Q: What is the target, and where does the binder sit?

A: It is a DUF2442 domain-containing protein from Bacteroidota. A 91-residue helical minibinder covers a site made mostly of loops, mixing acidic and hydrophobic side chains. All structures and outcomes here are predictions, not experimental results.

Q: Here is the target: MKFTETILDDEVKPVKVVKAELLSDFKIFLIFDDSHQQIVDFYDFLRFSKHESTRKFLNPALFQNFSIVNGNLNWNDYEMCFPIWDLYIGNIVK

And the starting binder: SAKEELISAVKNLIEYAELYSKKRPEAFSELASFVKNKKVSKNLEKLKKEAKEIIEKYASKRRTKKTIKEMRKDLKKLLEKLKKVKDYDLN

Backbone model:
């Protein structure tokens, strides 16, 4: 089960984030270029991180300053970023 | 030390690439945060830059057998270079 969920055939078309909208303090609505939509909640990831440089994003003023760089979510020039597939399936859990 | 922290972060990301576990969501951010925030010696600067390039290369790629294999290869090569650096923490 988990193997089929996390590995794709080689040469599958890359996906890109084309829209990222903050819904609440730590929830982001994502639209991908294949029209796939996902809502990702980062709160548990942030609050359970053992790294201060990640937990600082519990400050909503810092968290809200994400952007789309190279078709993926990005905070402060890759200070915090996630593999695009984890965003696509919503696998952001601590 | 900074060297040991970088080695640990690289090993964690190799494990993420090798395993399909949903319990490793922070491996990418851990290495990325180190690259952004941690000052390192001159001997480690080149390898820190290589780590950033790996993050940039694979953050936007889909998880296929090919990309997993390529990411592991890049990370293991970086790890071997790191193990050969005789360096101490920054003063």
């Amino acid at each position: 089960m988990k193997f089929t969920e996390t590995i794709l055939d080689d040469e599958v078309k890359p996906v890109k984030v084309v829209k990222a909208e903050l819904l609440s303090d730590f929830k982001i609505f994502l639209i991908f270029d294949d029209s796939h939509q996902q809502i990702v909640d980062f709160y548990d990831f942030l609050r359970f991180s053992k790294h201060e440089s990640t937990r600082k994003f519990l400050n909503p003023a810092l968290f809200q300053n994400f952007s789309i760089v190279n078709g993926n979510l990005n905070w402060n020039d890759y200070e915090m970023c996630f593999p695009i597939w984890d965003l696509y399936i919503g696998n952001i859990v601590k | 030390s900074a060297k040991e922290e970088l080695i640990s972060a690289v090993k964690n990301l190799i494990e993420y690439a090798e395993l399909y576990s949903k319990k490793r969501p922070e491996a990418f951010s851990e290495l990325a945060s180190f690259v952004k925030n941690k000052k390192v010696s001159k001997n480690l600067e080149k390898l820190k830059k290589e780590a950033k390039e790996i993050i940039e290369k694979y953050a936007s790629k889909r998880r296929t057998k090919k990309t997993i294999k390529e990411m592991r290869k890049d990370l293991k090569k970086l790890l071997e270079k790191l193990k050969k650096v005789k360096d101490y923490d920054l003063n």

Calling the best design so far the incumbent, is the mutant A32T+R62E a stronger or weaker predicted binder?

A: Neither, about on par, so the start stays. In helix 2, binder T32 hydrogen-bonds to the backbone of target E79, which alanine only grazed. Binder loop residue 62 leaves target L8, V12 and W85 to rest against K13 and P14, shifting its hydrogen bond from the backbone of K13 to that of V15. Gains and losses may cancel.

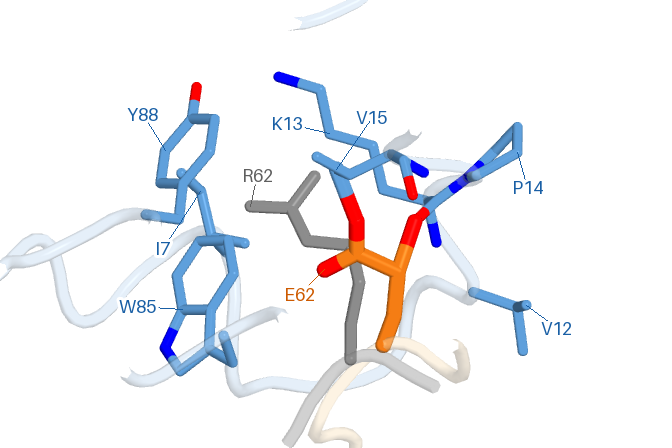
R62E is shown with the old side chain gray, the new one orange, and target residues including K13, P14 and V15 blue. Throughout, dashed lines are the polar contacts of just the one model drawn; some don't hold up in repeat predictions, and the text doesn't count them.

Q: Up, down, or flat: predicted binding after A32S+R62F?

A: Up, and both mutations are kept. Binder S32 hydrogen-bonds to the backbone of target Y78. Binder F62 gives up arginine's hydrogen bond but adds target I84 and Y88 to its neighbours L8, V15 and W85, plausible surroundings for an aromatic ring. Elsewhere, binder R24 reaches target F45 and V93. Neither mutation can take sole credit here.

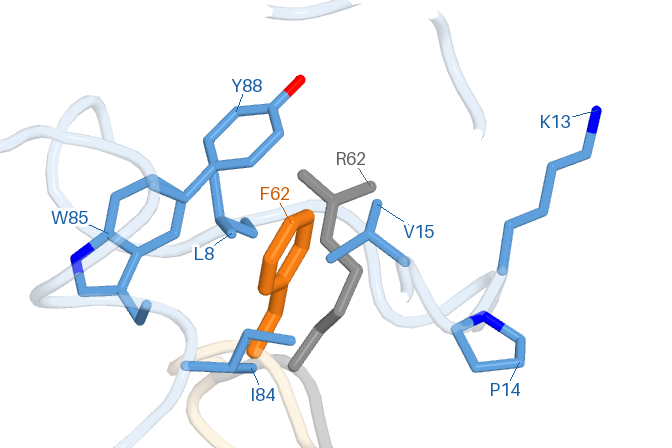
R62F is shown among target L8, V15, I84, W85 and Y88.

Q: Is the target expected to be bound less tightly after F28S+K66R?

A: Yes, far less tightly. In the incumbent, F28 lies against target C81 and P83, and binder K66, in helix 4, against target D10. The mutant cannot be placed reliably, so blaming the lost ring is only an inference.

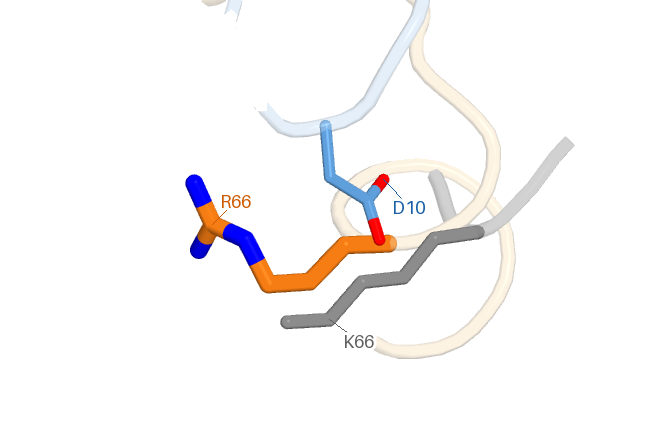
K66R is shown beside target D10.

Q: Should P25E+E26A be considered a predicted downgrade?

A: Yes, a large one, with no dependable arrangement to inspect. Binder P25 nestles against target F45, F82, P83 and I92, while binder E26 hydrogen-bonds to target S49 and H51. A charge may suit that greasy patch poorly, and alanine cannot make side-chain hydrogen bonds.

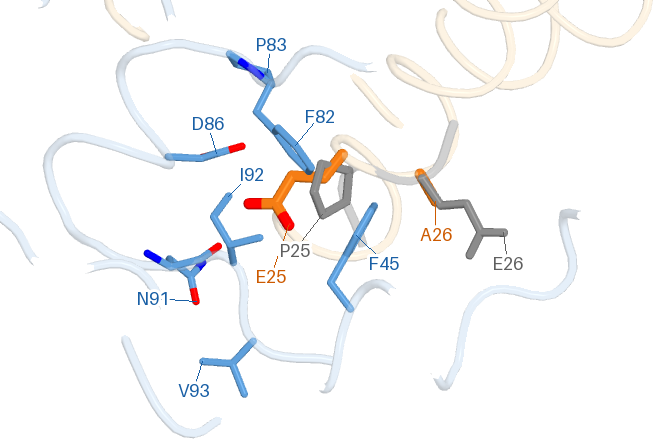
P25E+E26A is shown with target F45, F82, P83 and I92.

Q: Is F28H+E56D modelled as stronger or weaker than the incumbent?

A: Far weaker, and its placement is uncertain. Histidine makes the ring facing target C81 and P83 more polar, while aspartate shortens the helix 3 side chain touching target Y78. Another setback on replacing binder F28 suggests that phenylalanine matters, though neither mutant isolates it.

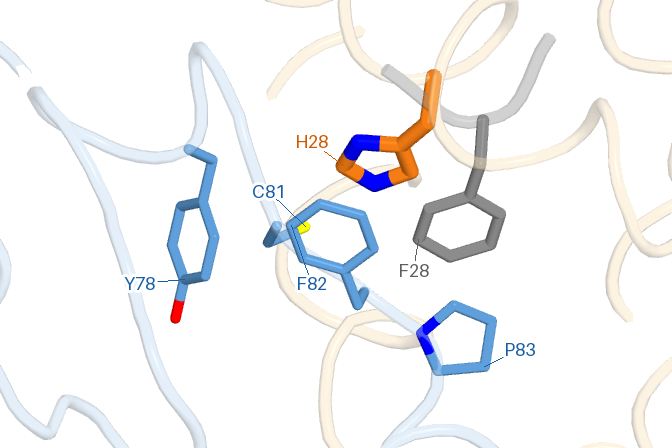
F28H is shown near target Y78, C81, F82 and P83.

Q: Does computed binding go up, down, or stay flat with K22G?

A: Flat, so it is not adopted. Binder K22 only brushes target V93, and glycine makes no lasting contact. Binder R24 lets go of target F45 and V93, while binder Y16 gains a hydrogen bond to target D86, perhaps compensating.

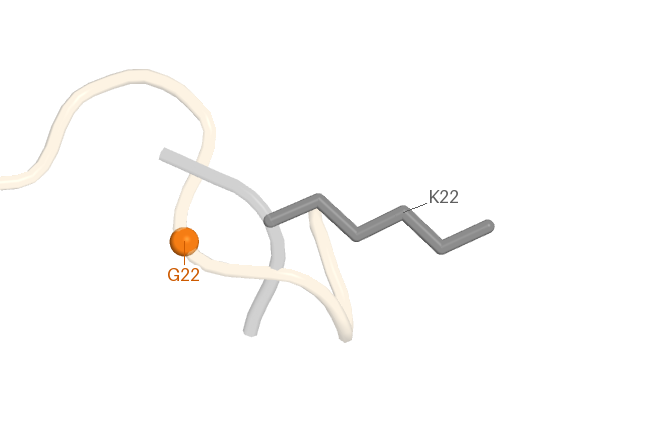
K22G is shown with no target residue near enough to draw.

Q: Will the predicted hold on the target loosen after S21P+K22G?

A: No, it tightens, making this the incumbent. Binder S21 only skimmed target V93, whereas proline rests on target E5. Binder R24 moves from target F45 and V93 to P83, forming salt bridges with E5 and D86. Since K22G alone is neutral, proline seems responsible, at least alongside glycine, perhaps by shaping the start of helix 2.

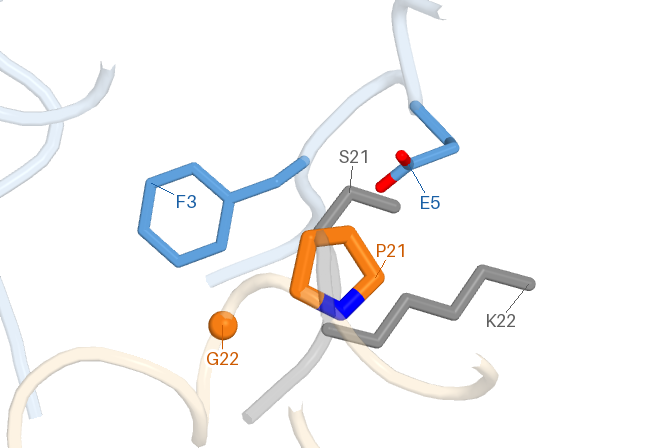
S21P+K22G is shown with target F3 and E5.

Q: Do the predictions make P21L+E26R a downgrade?

A: Yes, a severe one, without a trustworthy complex. Leucine removes the rigid proline beside target E5, and arginine reverses the charge that pairs binder E26 with target K94. Either could be responsible.

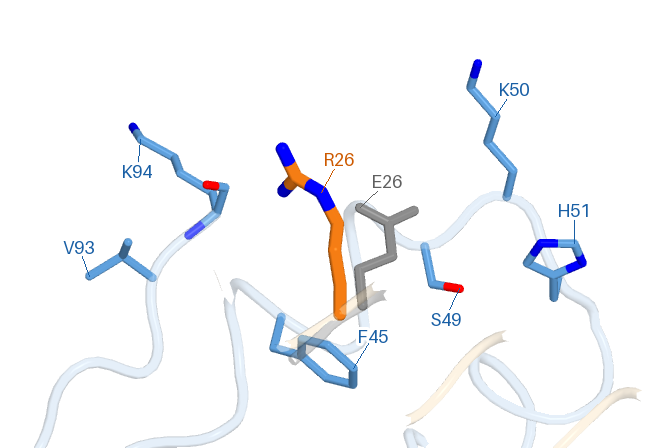
E26R is shown with target F45, S49, H51 and K94.

Q: Is S29E+R63K a stronger or weaker binder in the predictions?

A: Much weaker. Binder S29 hydrogen-bonds to the backbone of target C81, and binder R63 lies on target W85 and pairs with E5. Glutamate adds bulk and charge, while lysine keeps the charge but loses arginine's flat tip. With no reliable new contacts, the cause stays open.

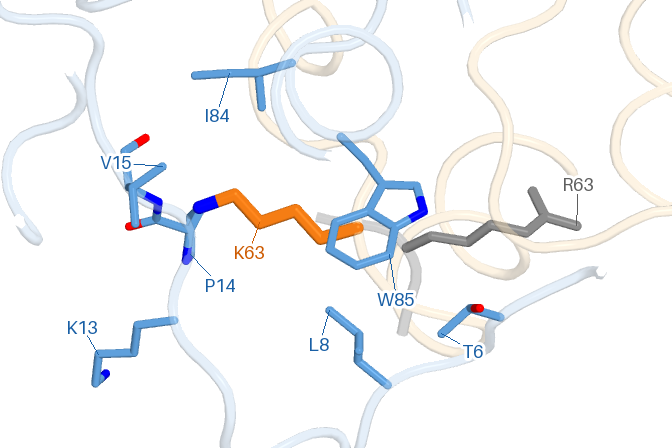
R63K is overlaid on the earlier design's pose, near target T6, L8 and W85.

Q: Up, down, or flat: expected binding after the reversal F62R?

A: Down, so phenylalanine stays. Arginine regains its hydrogen bond to the backbone of target K13 but loses L8, I84 and Y88. This isolates binder position 62 and suggests that filling the hydrophobic pocket outweighs that bond.

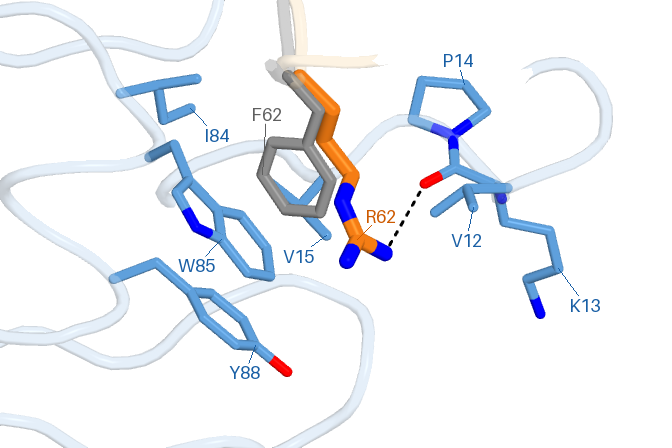
F62R is shown among target K13, V15, I84, W85 and Y88.

Q: Is the target modelled as less tightly bound after Y20M+R24H?

A: Yes, less tightly. Binder loop residue 20 has no persistent contact either way. Histidine, shorter and mostly uncharged, loses arginine's salt bridges to target E5 and D86, and binder P25 slips off target F82, D86 and I92. That makes R24H the likelier cause.

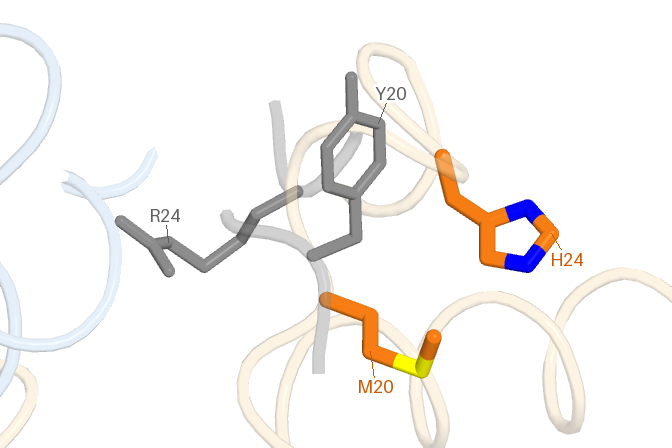
Y20M+R24H is shown with the old binder overlaid on the new pose and no target residue close enough to draw.

Q: Would R24Q alone count as a predicted downgrade?

A: Yes, a downgrade. Neutral glutamine keeps none of arginine's contacts with target E5, P83 and D86. Binder R63 picks up a salt bridge to target D86, apparently not enough. These acids seem to favor a long, positive side chain at binder position 24.

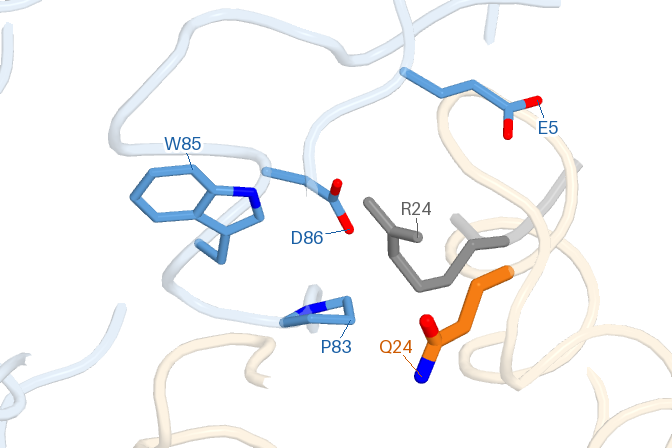
R24Q is shown with target E5, P83, W85 and D86.

Q: Is S29V computed to be stronger or weaker than the incumbent?

A: Stronger, and it is carried forward. This helix 2 residue trades its hydrogen bond to the backbone of target C81 for packing against F45, M80 and F82. A compact nonpolar side chain seems to suit that patch better, which may also explain the earlier trouble with glutamate.

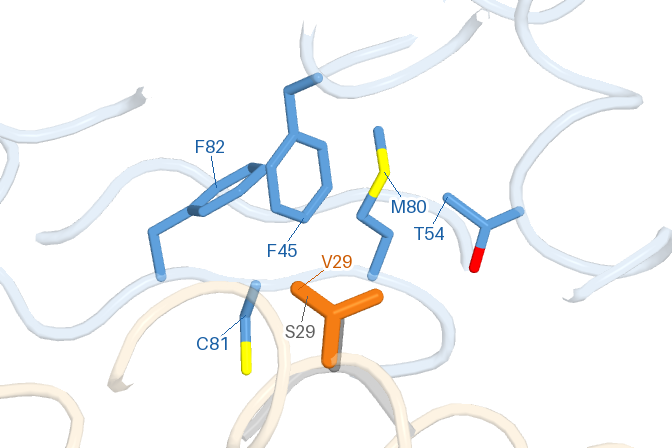
S29V is shown among target F45, M80, C81 and F82.

Q: Up, down, or flat for modelled binding with P21L+E56D?

A: Sharply down, with no credible placement. The incumbent's P21 touches target F3 and E5, and its backbone hydrogen-bonds to target N91. Binder E56 sits on target Y78 near the like-charged D77, and aspartate retains that charge. Both mutations appear in earlier poor pairs, so their effects remain entangled.

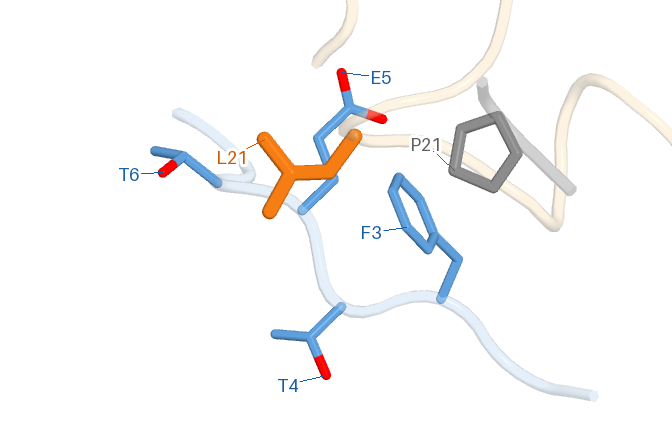
P21L is overlaid on the earlier design's pose, beside target F3, T4, E5 and T6.

Q: Should we expect looser binding after Y16Q+N37T?

A: Yes, looser. Binder residue 16, in helix 1, has no stable contact before or after. Binder T37 touches target E79 but lacks asparagine's hydrogen bond to it, and binder P21 and R24 lose their hold on target E5. Either the local or the distant losses could matter.

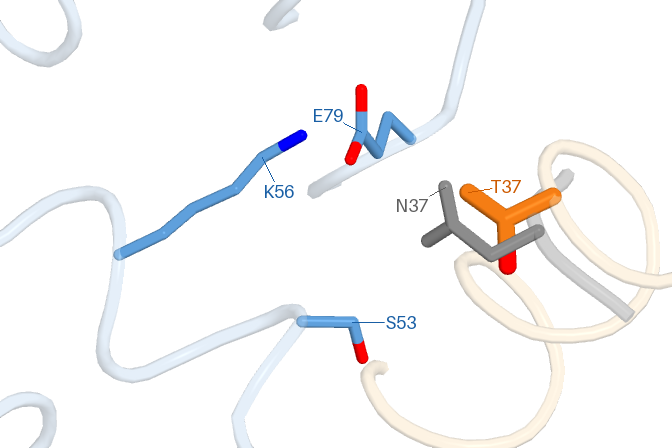
N37T is shown with target S53, K56 and E79.

Q: Is N37Y+F62M a downgrade in predicted binding?

A: Yes, and the incumbent stays. Binder Y37 keeps a hydrogen bond to target E79 and adds others to K56 and N76, but binder M62 loses target V12, I84 and Y88. As with F62R, poorer pocket filling may outweigh added hydrogen bonds, though tyrosine's own effect is unknown.

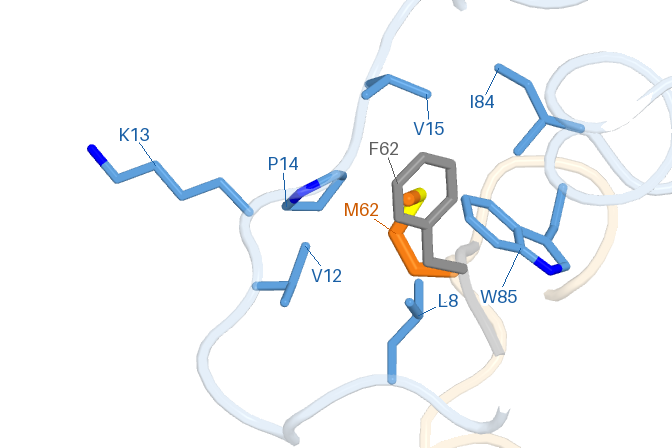
F62M is shown among target L8, V12, P14, V15, I84 and W85.

Q: Which design comes out best overall?

A: The one carrying S21P+K22G+S29V+A32S+R62F, predicted to bind far better than the start, with a confidently modelled interface: SAKEELISAVKNLIEYAELYPGKRPEAFVELSSFVKNKKVSKNLEKLKKEAKEIIEKYASKFRTKKTIKEMRKDLKKLLEKLKKVKDYDLN

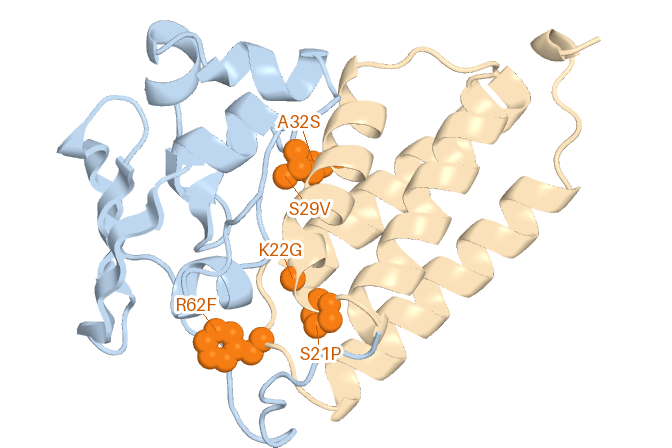
The final complex shows the target in pale blue and the binder in pale orange, with side chains changed from the start as orange spheres.

Q: What does this target want from a binder?

A: The predictions most clearly favor an aromatic ring at binder position 62, reaching target L8, I84 and Y88; a compact hydrophobe at binder 29, against target F45, M80 and F82; and arginine at binder 24, between target E5 and D86. Proline at binder 21 is favored alongside G22.

Evidence from paired mutations also supports keeping the binder's nonpolar P25 and F28, and its hydrogen-bonding S32 and N37 near target E79. The predictions discourage removing the charge at binder 24, trading hydrophobic packing for hydrogen bonds at 29 or 62, and, more tentatively, putting acids at 25 or 29 or polar side chains at 28.